Side-chain preferences of a minibinder for a SET domain-containing protein

The target is a SET domain-containing protein from the Parcubacteria group, possibly a single domain of a longer chain. Its binding site combines exposed backbone and hydrophobic strand residues with flanking loops rich in lysine.

Target sequence: MQKAKQDILKNLENTYCRIRTSKINGVGVFAIKDIPKGINPFNKAKAQGWQKFKISELRFLDKEVFKMVEAFFTIQKDNTIYIPKGGLNEMNISYIMNDSFKPNVKMAKDEVNFITLRKINKGEELTVSYETYLEK

Starting minibinder, 85 residues: SDFRSVIIESEEDGWLYKVSVDADDDDEEIAEAIADVVEEILSGEDPAAIVAELFAQLVELMANSDGEDSVSVTVDGITATLINN

Predicted structure:
């Protein structure tokens, strides 16, 4: 009980980012304090589960739900898609990061965590390269 | 980046789990993370034998594969991959 509250407070103290209106596009993710190079600026996942779907299994969904699924989750080469157990309602703010040809964040090899490519100063927008998701 | 991840995948059930571990986490912490995921995949069946085998093989592969980004083993349709990030 006391430990559970302390764990929550630690997570809150490790908050580096917030959302704001972006000059790049729509809404973006911004540093609220200096962020060191080489760390995950978002909560490190302890355990997250996904299920694998064929795209055809999702055709019955509402059109707007399906569009969001396609926009936020990556379709694999075999026309399958991994959907997180929490669905769209449990997405974190890292999904809101805008694209940049000179990003300051990359996705880790595990395809869950992110890694800052350099020190990010307070007030800077965090960005990723969408090319790393698409793999040319 | 000084952290590692364990990916647990069950081909029959289609579950994919990703678990972050710190670079200096010990074997017990890694084994515990794997056990929690395997127990969920098995729907409450005892994961101990599968976890022990997965972990033993992962440790052996890591010891023999210095410098690789990842190593992977499969036991009873459950695949565990240890990734250096």
């Amino acid at each position: 009980m006391q430990k559970a509250k302390q764990d929550i407070l630690k997570n809150l103290e490790n908050t580096y980012c917030r959302i704001r209106t972006s000059k790049i596009n729509g809404v973006g993710v911004f540093a609220i304090k200096d962020i060191p190079k080489g760390i995950n600026p978002f909560n490190k996942a302890k355990a997250q589960g996904w299920q694998k779907f064929k795209i055809s299994e999702l055709r019955f969904l509402d059109k707007e739900v399906f569009k969001m699924v396609e926009a936020f989750f990556t379709i694999q080469k075999d026309n399958t898609i991994y959907i997180p157990k929490g669905g769209l309602n449990e997405m974190n703010i890292s999904y809101i990061m805008n694209d940049s040809f000179k990003p300051n964040v990359k996705m880790a090899k595990d395809e869950v965590n992110f890694i800052t490519l350099r020190k990010i100063n307070k007030g800077e927008e965090l960005t990723v390269s969408y090319e790393t998701y698409l793999e040319k | 980046s000084d952290f590692r991840s364990v990916i647990i995948e069950s081909e029959e059930d289609g579950w994919l789990y990703k678990v972050s571990v710190d670079a200096d986490d010990d074997d017990e912490e890694i084994a515990e993370a794997i056990a929690d995921v395997v127990e969920e995949i098995l729907s409450g069946e005892d994961p101990a034998a599968i976890v022990a085998e997965l972990f033993a093989q992962l440790v052996e592969l890591m010891a023999n594969s210095d410098g690789e980004d990842s190593v992977s083993v499969t036991v009873d349709g459950i695949t565990a991959t240890l990734i250096n990030n």

Initially, the binder's second strand pairs with the backbone of target Gln48 and Trp50, while its first strand and C-terminus meet the region around target Asp110. All structures and binding effects here are computed and would need testing in the laboratory.

Predicted affinity for the D13S/L16Y/D36S variant goes up. On the second strand, Leu16 rests against target Tyr82, whereas Tyr16 lies against target Trp50 and keeps the backbone pairing with it. Loop residue 13 retains its backbone hydrogen bond to target Gln51, and helix residue 36 makes no lasting contact. The aromatic contact is a plausible, though unisolated, cause. All three substitutions are carried forward.

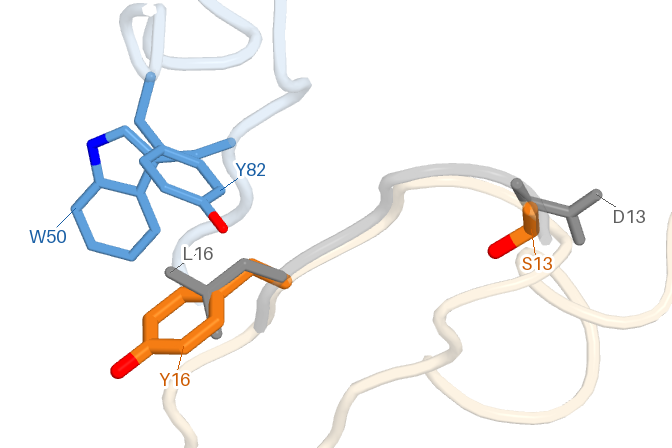
L16Y and D13S with target Trp50 and Tyr82, showing old side chains in gray, new ones in orange and target residues in blue. These views use one predicted model apiece and draw its polar contacts as dashes; a bond that most other predictions lack is treated as absent in the text.

I7E/D22K/A33L/N84G is predicted to leave binding about as it is. Binder strand positions 7, 22 and 84 give up only glancing contacts. Leu33 in the first helix settles against target Lys46, and a hydrogen bond to target Asp110 passes from binder Ser5 to Ser20. Gains and losses may cancel, and the variant is not kept.

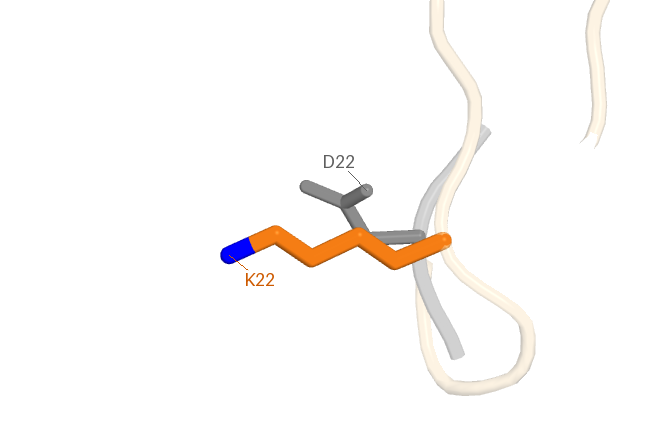
D22K, with the old binder laid onto the new pose.

D2N renders the binder more potent in the prediction and is retained. The new asparagine, in the N-terminal loop, only grazes target Gly38, while binder Lys18 gains a hydrogen bond to target Gln48. This substitution earns the credit alone, although its effect may be indirect.

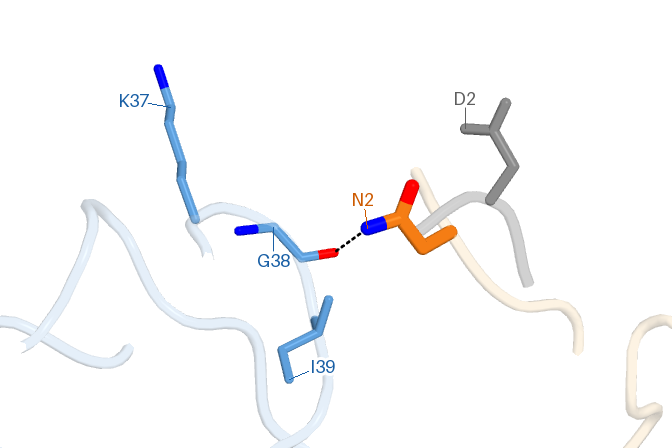
D2N with target Lys37, Gly38 and Ile39.

Computed affinity following D24F/D25S turns out lower. Loop residue Asp25 loses its salt bridge to target Lys46, and Phe24 finds no partner. Binder Ser20 also loses its backbone bonds to target Ala45 and Lys46, suggesting that the strand pairing frays.

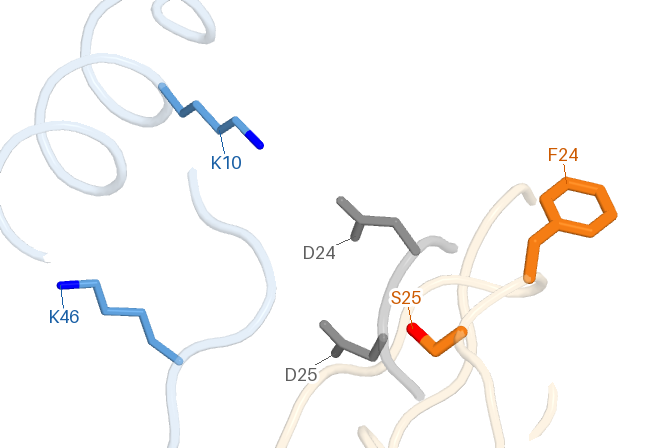
D25S and D24F with target Lys10 and Lys46.

The F3I/A35R variant is expected to bind more tightly than the best design so far, and replaces it. On the first strand, Phe3 touches target Asn40, Ala108, Asn113 and Ile115, but neither Ile3 nor helix residue Arg35 holds a contact. The binder shifts, its Lys18 forming a salt bridge with target Glu111 and its Ser20 a hydrogen bond with target Asp110. The benefit may lie in this repositioning.

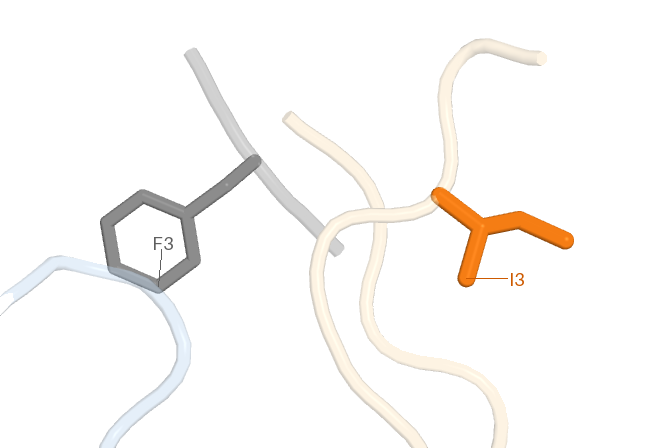
F3I, with the old binder laid onto the new pose.

R4Q/K18P/E40D appears detrimental to modelled binding. Proline has neither an amide hydrogen nor a charge, and position 18 loses both its backbone pairing with target Gln48 and its salt bridge to Glu111. Helix residue 40 switches from target Lys85 to Lys46, and Gln4 trades a hydrogen bond for wider packing. As the binder moves, its Ser20 releases target Lys46, so weakened strand pairing may be responsible.

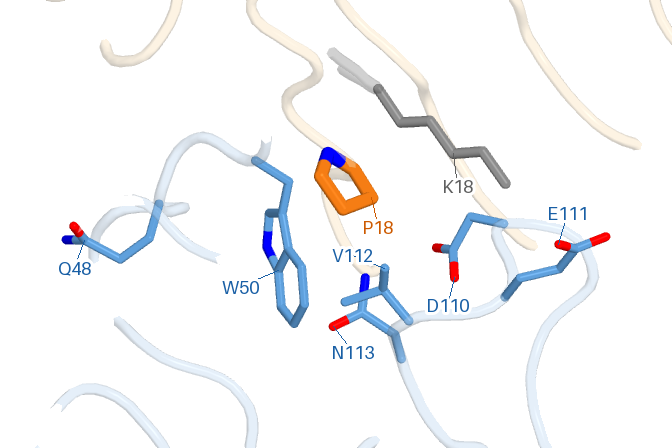
K18P with target Gln48, Trp50 and Asp110 to Asn113.

Predicted affinity for I7V/K18P goes down sharply. Val7 merely brushes target Asp110. Pro18 touches target Trp50 and Val112 but again forfeits the lysine's polar bonds, while binder Ser20 loses contacts with target Lys46 and Asp110. New packing by binder Ile3 apparently cannot compensate.

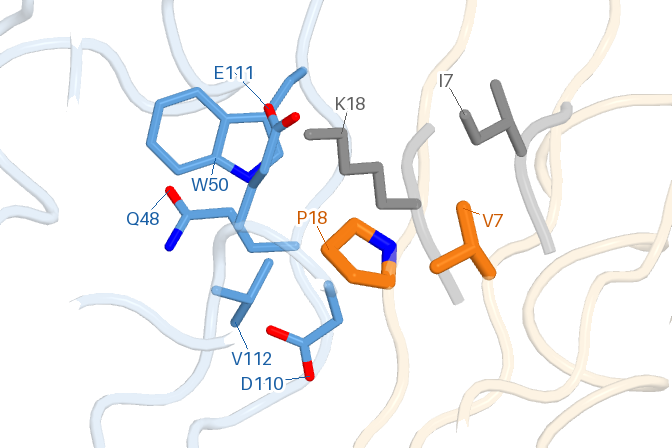
K18P and I7V with target Gln48, Trp50 and Asp110 to Val112.

The computed effect of I3M/S10D is to weaken binding greatly. Met3 reaches target Asn40 and Ile115, but the binder shifts and its Lys18 parts from target Glu111. Position 10 has no stable target contact before or after; aspartate, a poor strand former, might unsettle the first strand there.

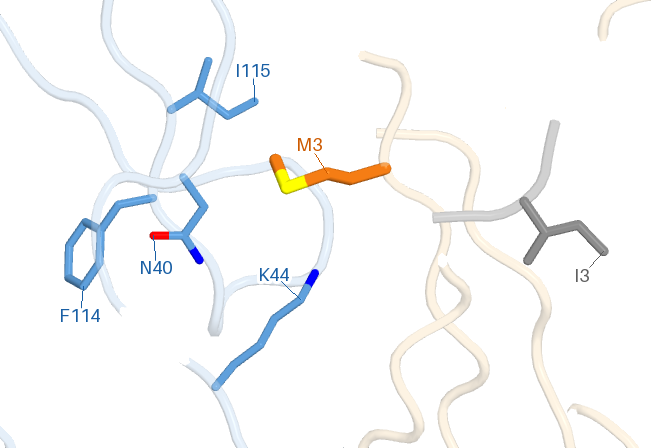
I3M with target Asn40, Lys44, Phe114 and Ile115, the old binder laid onto the new pose.

I3M/K18P/S20L/E40Q makes for a more potent predicted binder, and all four substitutions are adopted. In a shifted pose, Leu20 leaves the serine's partners, including target Lys46, to nestle against Asn40, Asn113 and Ile115. Met3 also meets target Ile115, along with Gly38. Pro18 fits against target Trp50, Asp110 and Val112, with a backbone hydrogen bond to Asn113. Gln40 exchanges the salt bridge to target Lys85 for contact with Lys46 and a hydrogen bond to the Ala47 backbone. Since I3M and K18P previously accompanied losses, their value seems to depend on context, perhaps on Leu20 anchoring the new arrangement.

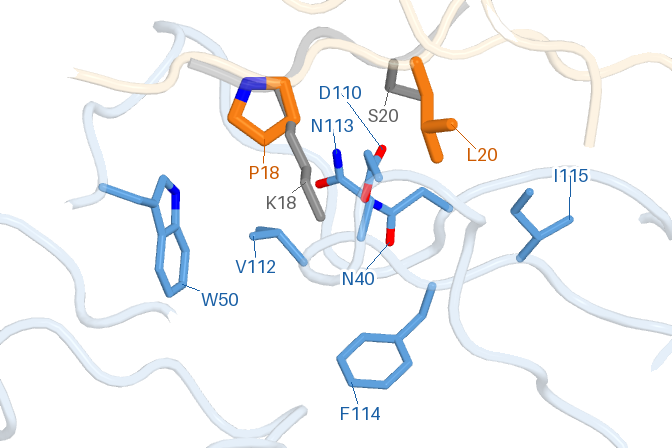
S20L and K18P with target Asn40, Trp50, Asp110 and Val112 to Ile115, the old binder laid onto the new pose.

Modelled affinity after I7L/Q40D/I83F turns out far lower. Leu7 loses the isoleucine's contact with target Asp110, although Phe83 on the fourth strand now reaches that residue. Asp40 gains a salt bridge to target Lys46 but drops the bond to Ala47. Binder Pro18 and Leu20 also lose contacts, suggesting a poorer central fit.

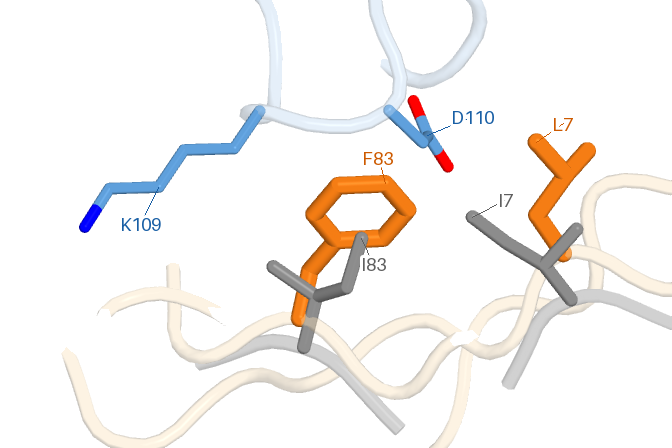
I83F and I7L with target Lys109 and Asp110.

W15P/Y16L/L20D/N85D is expected to bind far more loosely than the best design so far. No reliable bound arrangement emerges, so the explanation rests on the old contacts. The variant removes the aromatic side chains lying against target Trp50, adds another proline to the pairing strand, and puts a charge where leucine covered target Ile115. Any of these could be costly.

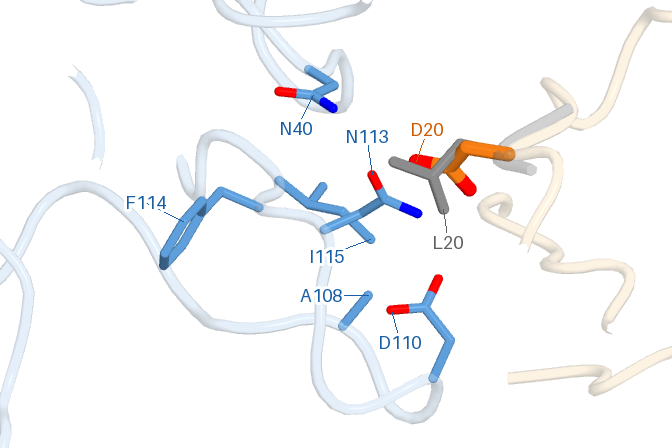
L20D laid onto the earlier design's pose, with target Asn40, Ala108, Asp110 and Asn113 to Ile115.

D69S/I83A/N85F appears highly detrimental to predicted binding. Ala83 no longer reaches target Lys109, and loop residue 69 loses a faint contact there. Phe85 still touches target Ala108 and Ile115 but lacks the hydrogen bonds to Lys106 and Lys109. Binder Asn84 loses its backbone bond too, so the C-terminus probably depends on polar anchoring.

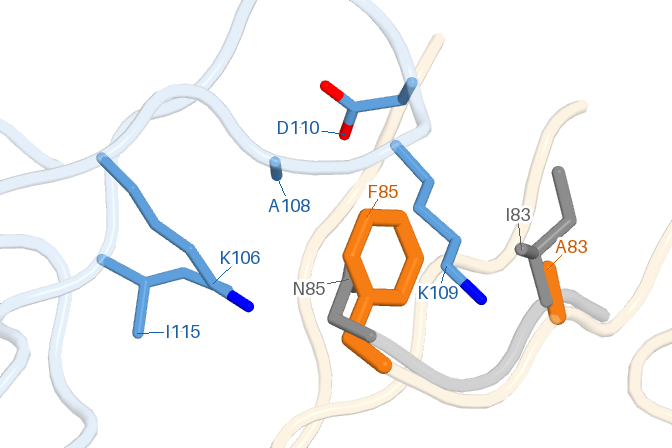
N85F and I83A with target Lys106, Ala108 to Asp110 and Ile115.

Predicted affinity for L20Q/D26S/Q40K/F55L falls steeply. Gln20 hydrogen-bonds to target Asn40 but abandons Ile115, while Lys40 brings a positive charge near target Lys46. Binder positions 26 and 55 make no lasting target contact, leaving lost hydrophobic packing and repulsion as the likelier causes.

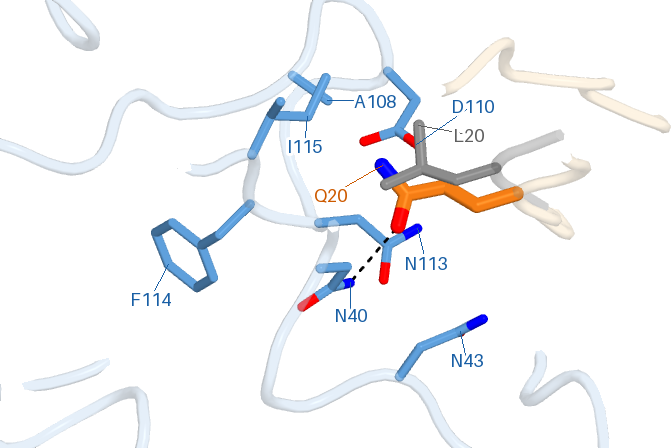
L20Q with target Asn40, Asn43, Ala108, Asp110 and Asn113 to Ile115.

What I7L/G14Y/Y17S does to computed binding is weaken it severely. Tyr17 lies along target Ala47 to Gly49, and Ser17 replaces this broad contact with hydrogen bonds to Gln48. Tyr14 meets target Gln51, but binder Ser13 and Trp15 lose their hold on it. Leu7 again misses target Asp110. The new bonds seem a poor exchange for the lost packing.

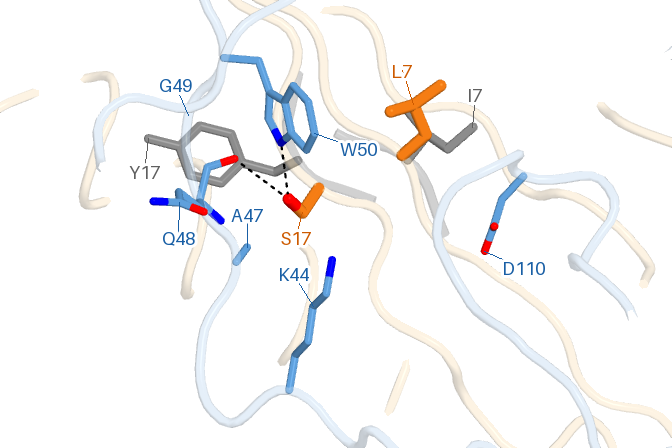
Y17S and I7L with target Lys44, Ala47 to Trp50 and Asp110.

R4Q/S10D renders the binder much less potent in the prediction. Neither first-strand position steadily touches the target, yet the pose changes and binder Ser5, Ile7 and Tyr16 lose contacts with target Asp110. Both variants containing S10D shift and fare badly, which suggests, without isolating, an effect on the binder's own sheet.

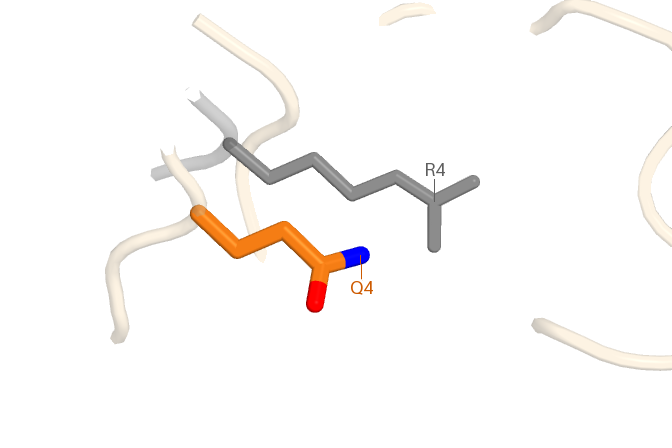
R4Q in close-up.

Expected affinity following S13A/Y17L turns out much lower. Ala13 preserves the backbone bond to target Gln51, but Leu17 touches only target Gly49, giving up Ala47 and Gln48. Neighbouring binder Pro18 loses its contacts with target Trp50 and Asn113. Removal of the tyrosine ring is again a plausible cause.

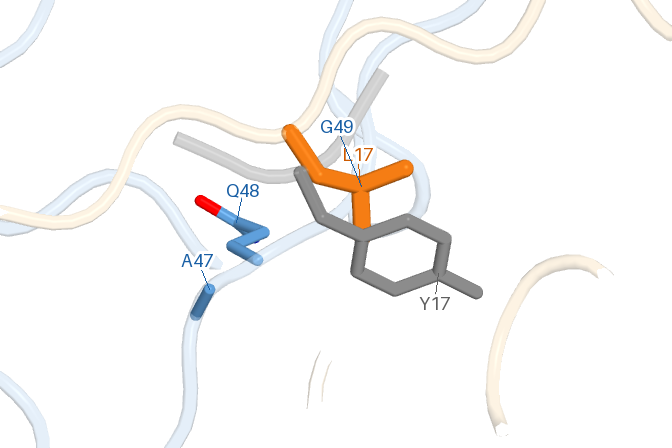
Y17L with target Ala47, Gln48 and Gly49.

The best design overall is therefore the one produced by I3M/K18P/S20L/E40Q, which differs from the start by D2N/F3M/D13S/L16Y/K18P/S20L/A35R/D36S/E40Q. It is predicted to bind far better than the starting design, through a confidently modelled interface.

Final sequence: SNMRSVIIESEESGWYYPVLVDADDDDEEIAEAIRSVVEQILSGEDPAAIVAELFAQLVELMANSDGEDSVSVTVDGITATLINN

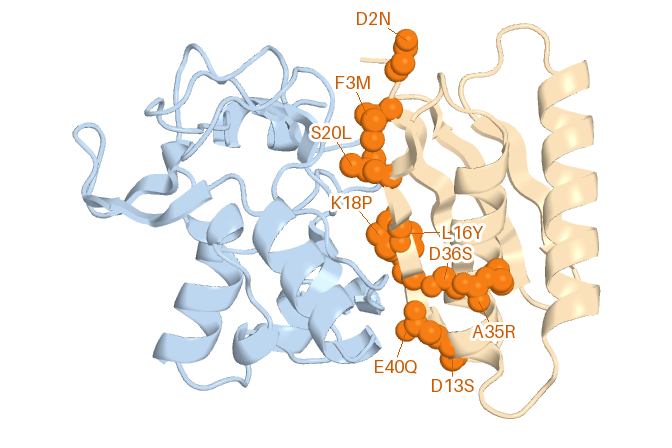
The final complex, with the target pale blue, the binder pale orange and side chains that differ from the start as orange spheres.

For this target, the predictions favor an interface carried by the binder's second strand. Aromatic residues at 15 to 17 cover target Ala47 to Gln51, with backbone pairing at Trp50. Leucine at 20 and methionine at 3 meet target Ile115, and proline at 18 is favored only in the combination containing them and Gln40. Around this core, the preferred binder has Ser5 and Ile7 against target Asp110, neutral glutamine at 40 beside target Lys46, Ile83 and a hydrogen-bonding Asn85 at the target's Lys109 loop, and asparagine rather than aspartate at 2. Although the evidence comes from combined substitutions, the predictions argue against non-aromatic residues at 17, polar replacements for Leu20, charged replacements for Gln40, leucine at 7, aspartate at 10, and stripping the C-terminus of its hydrogen bonds.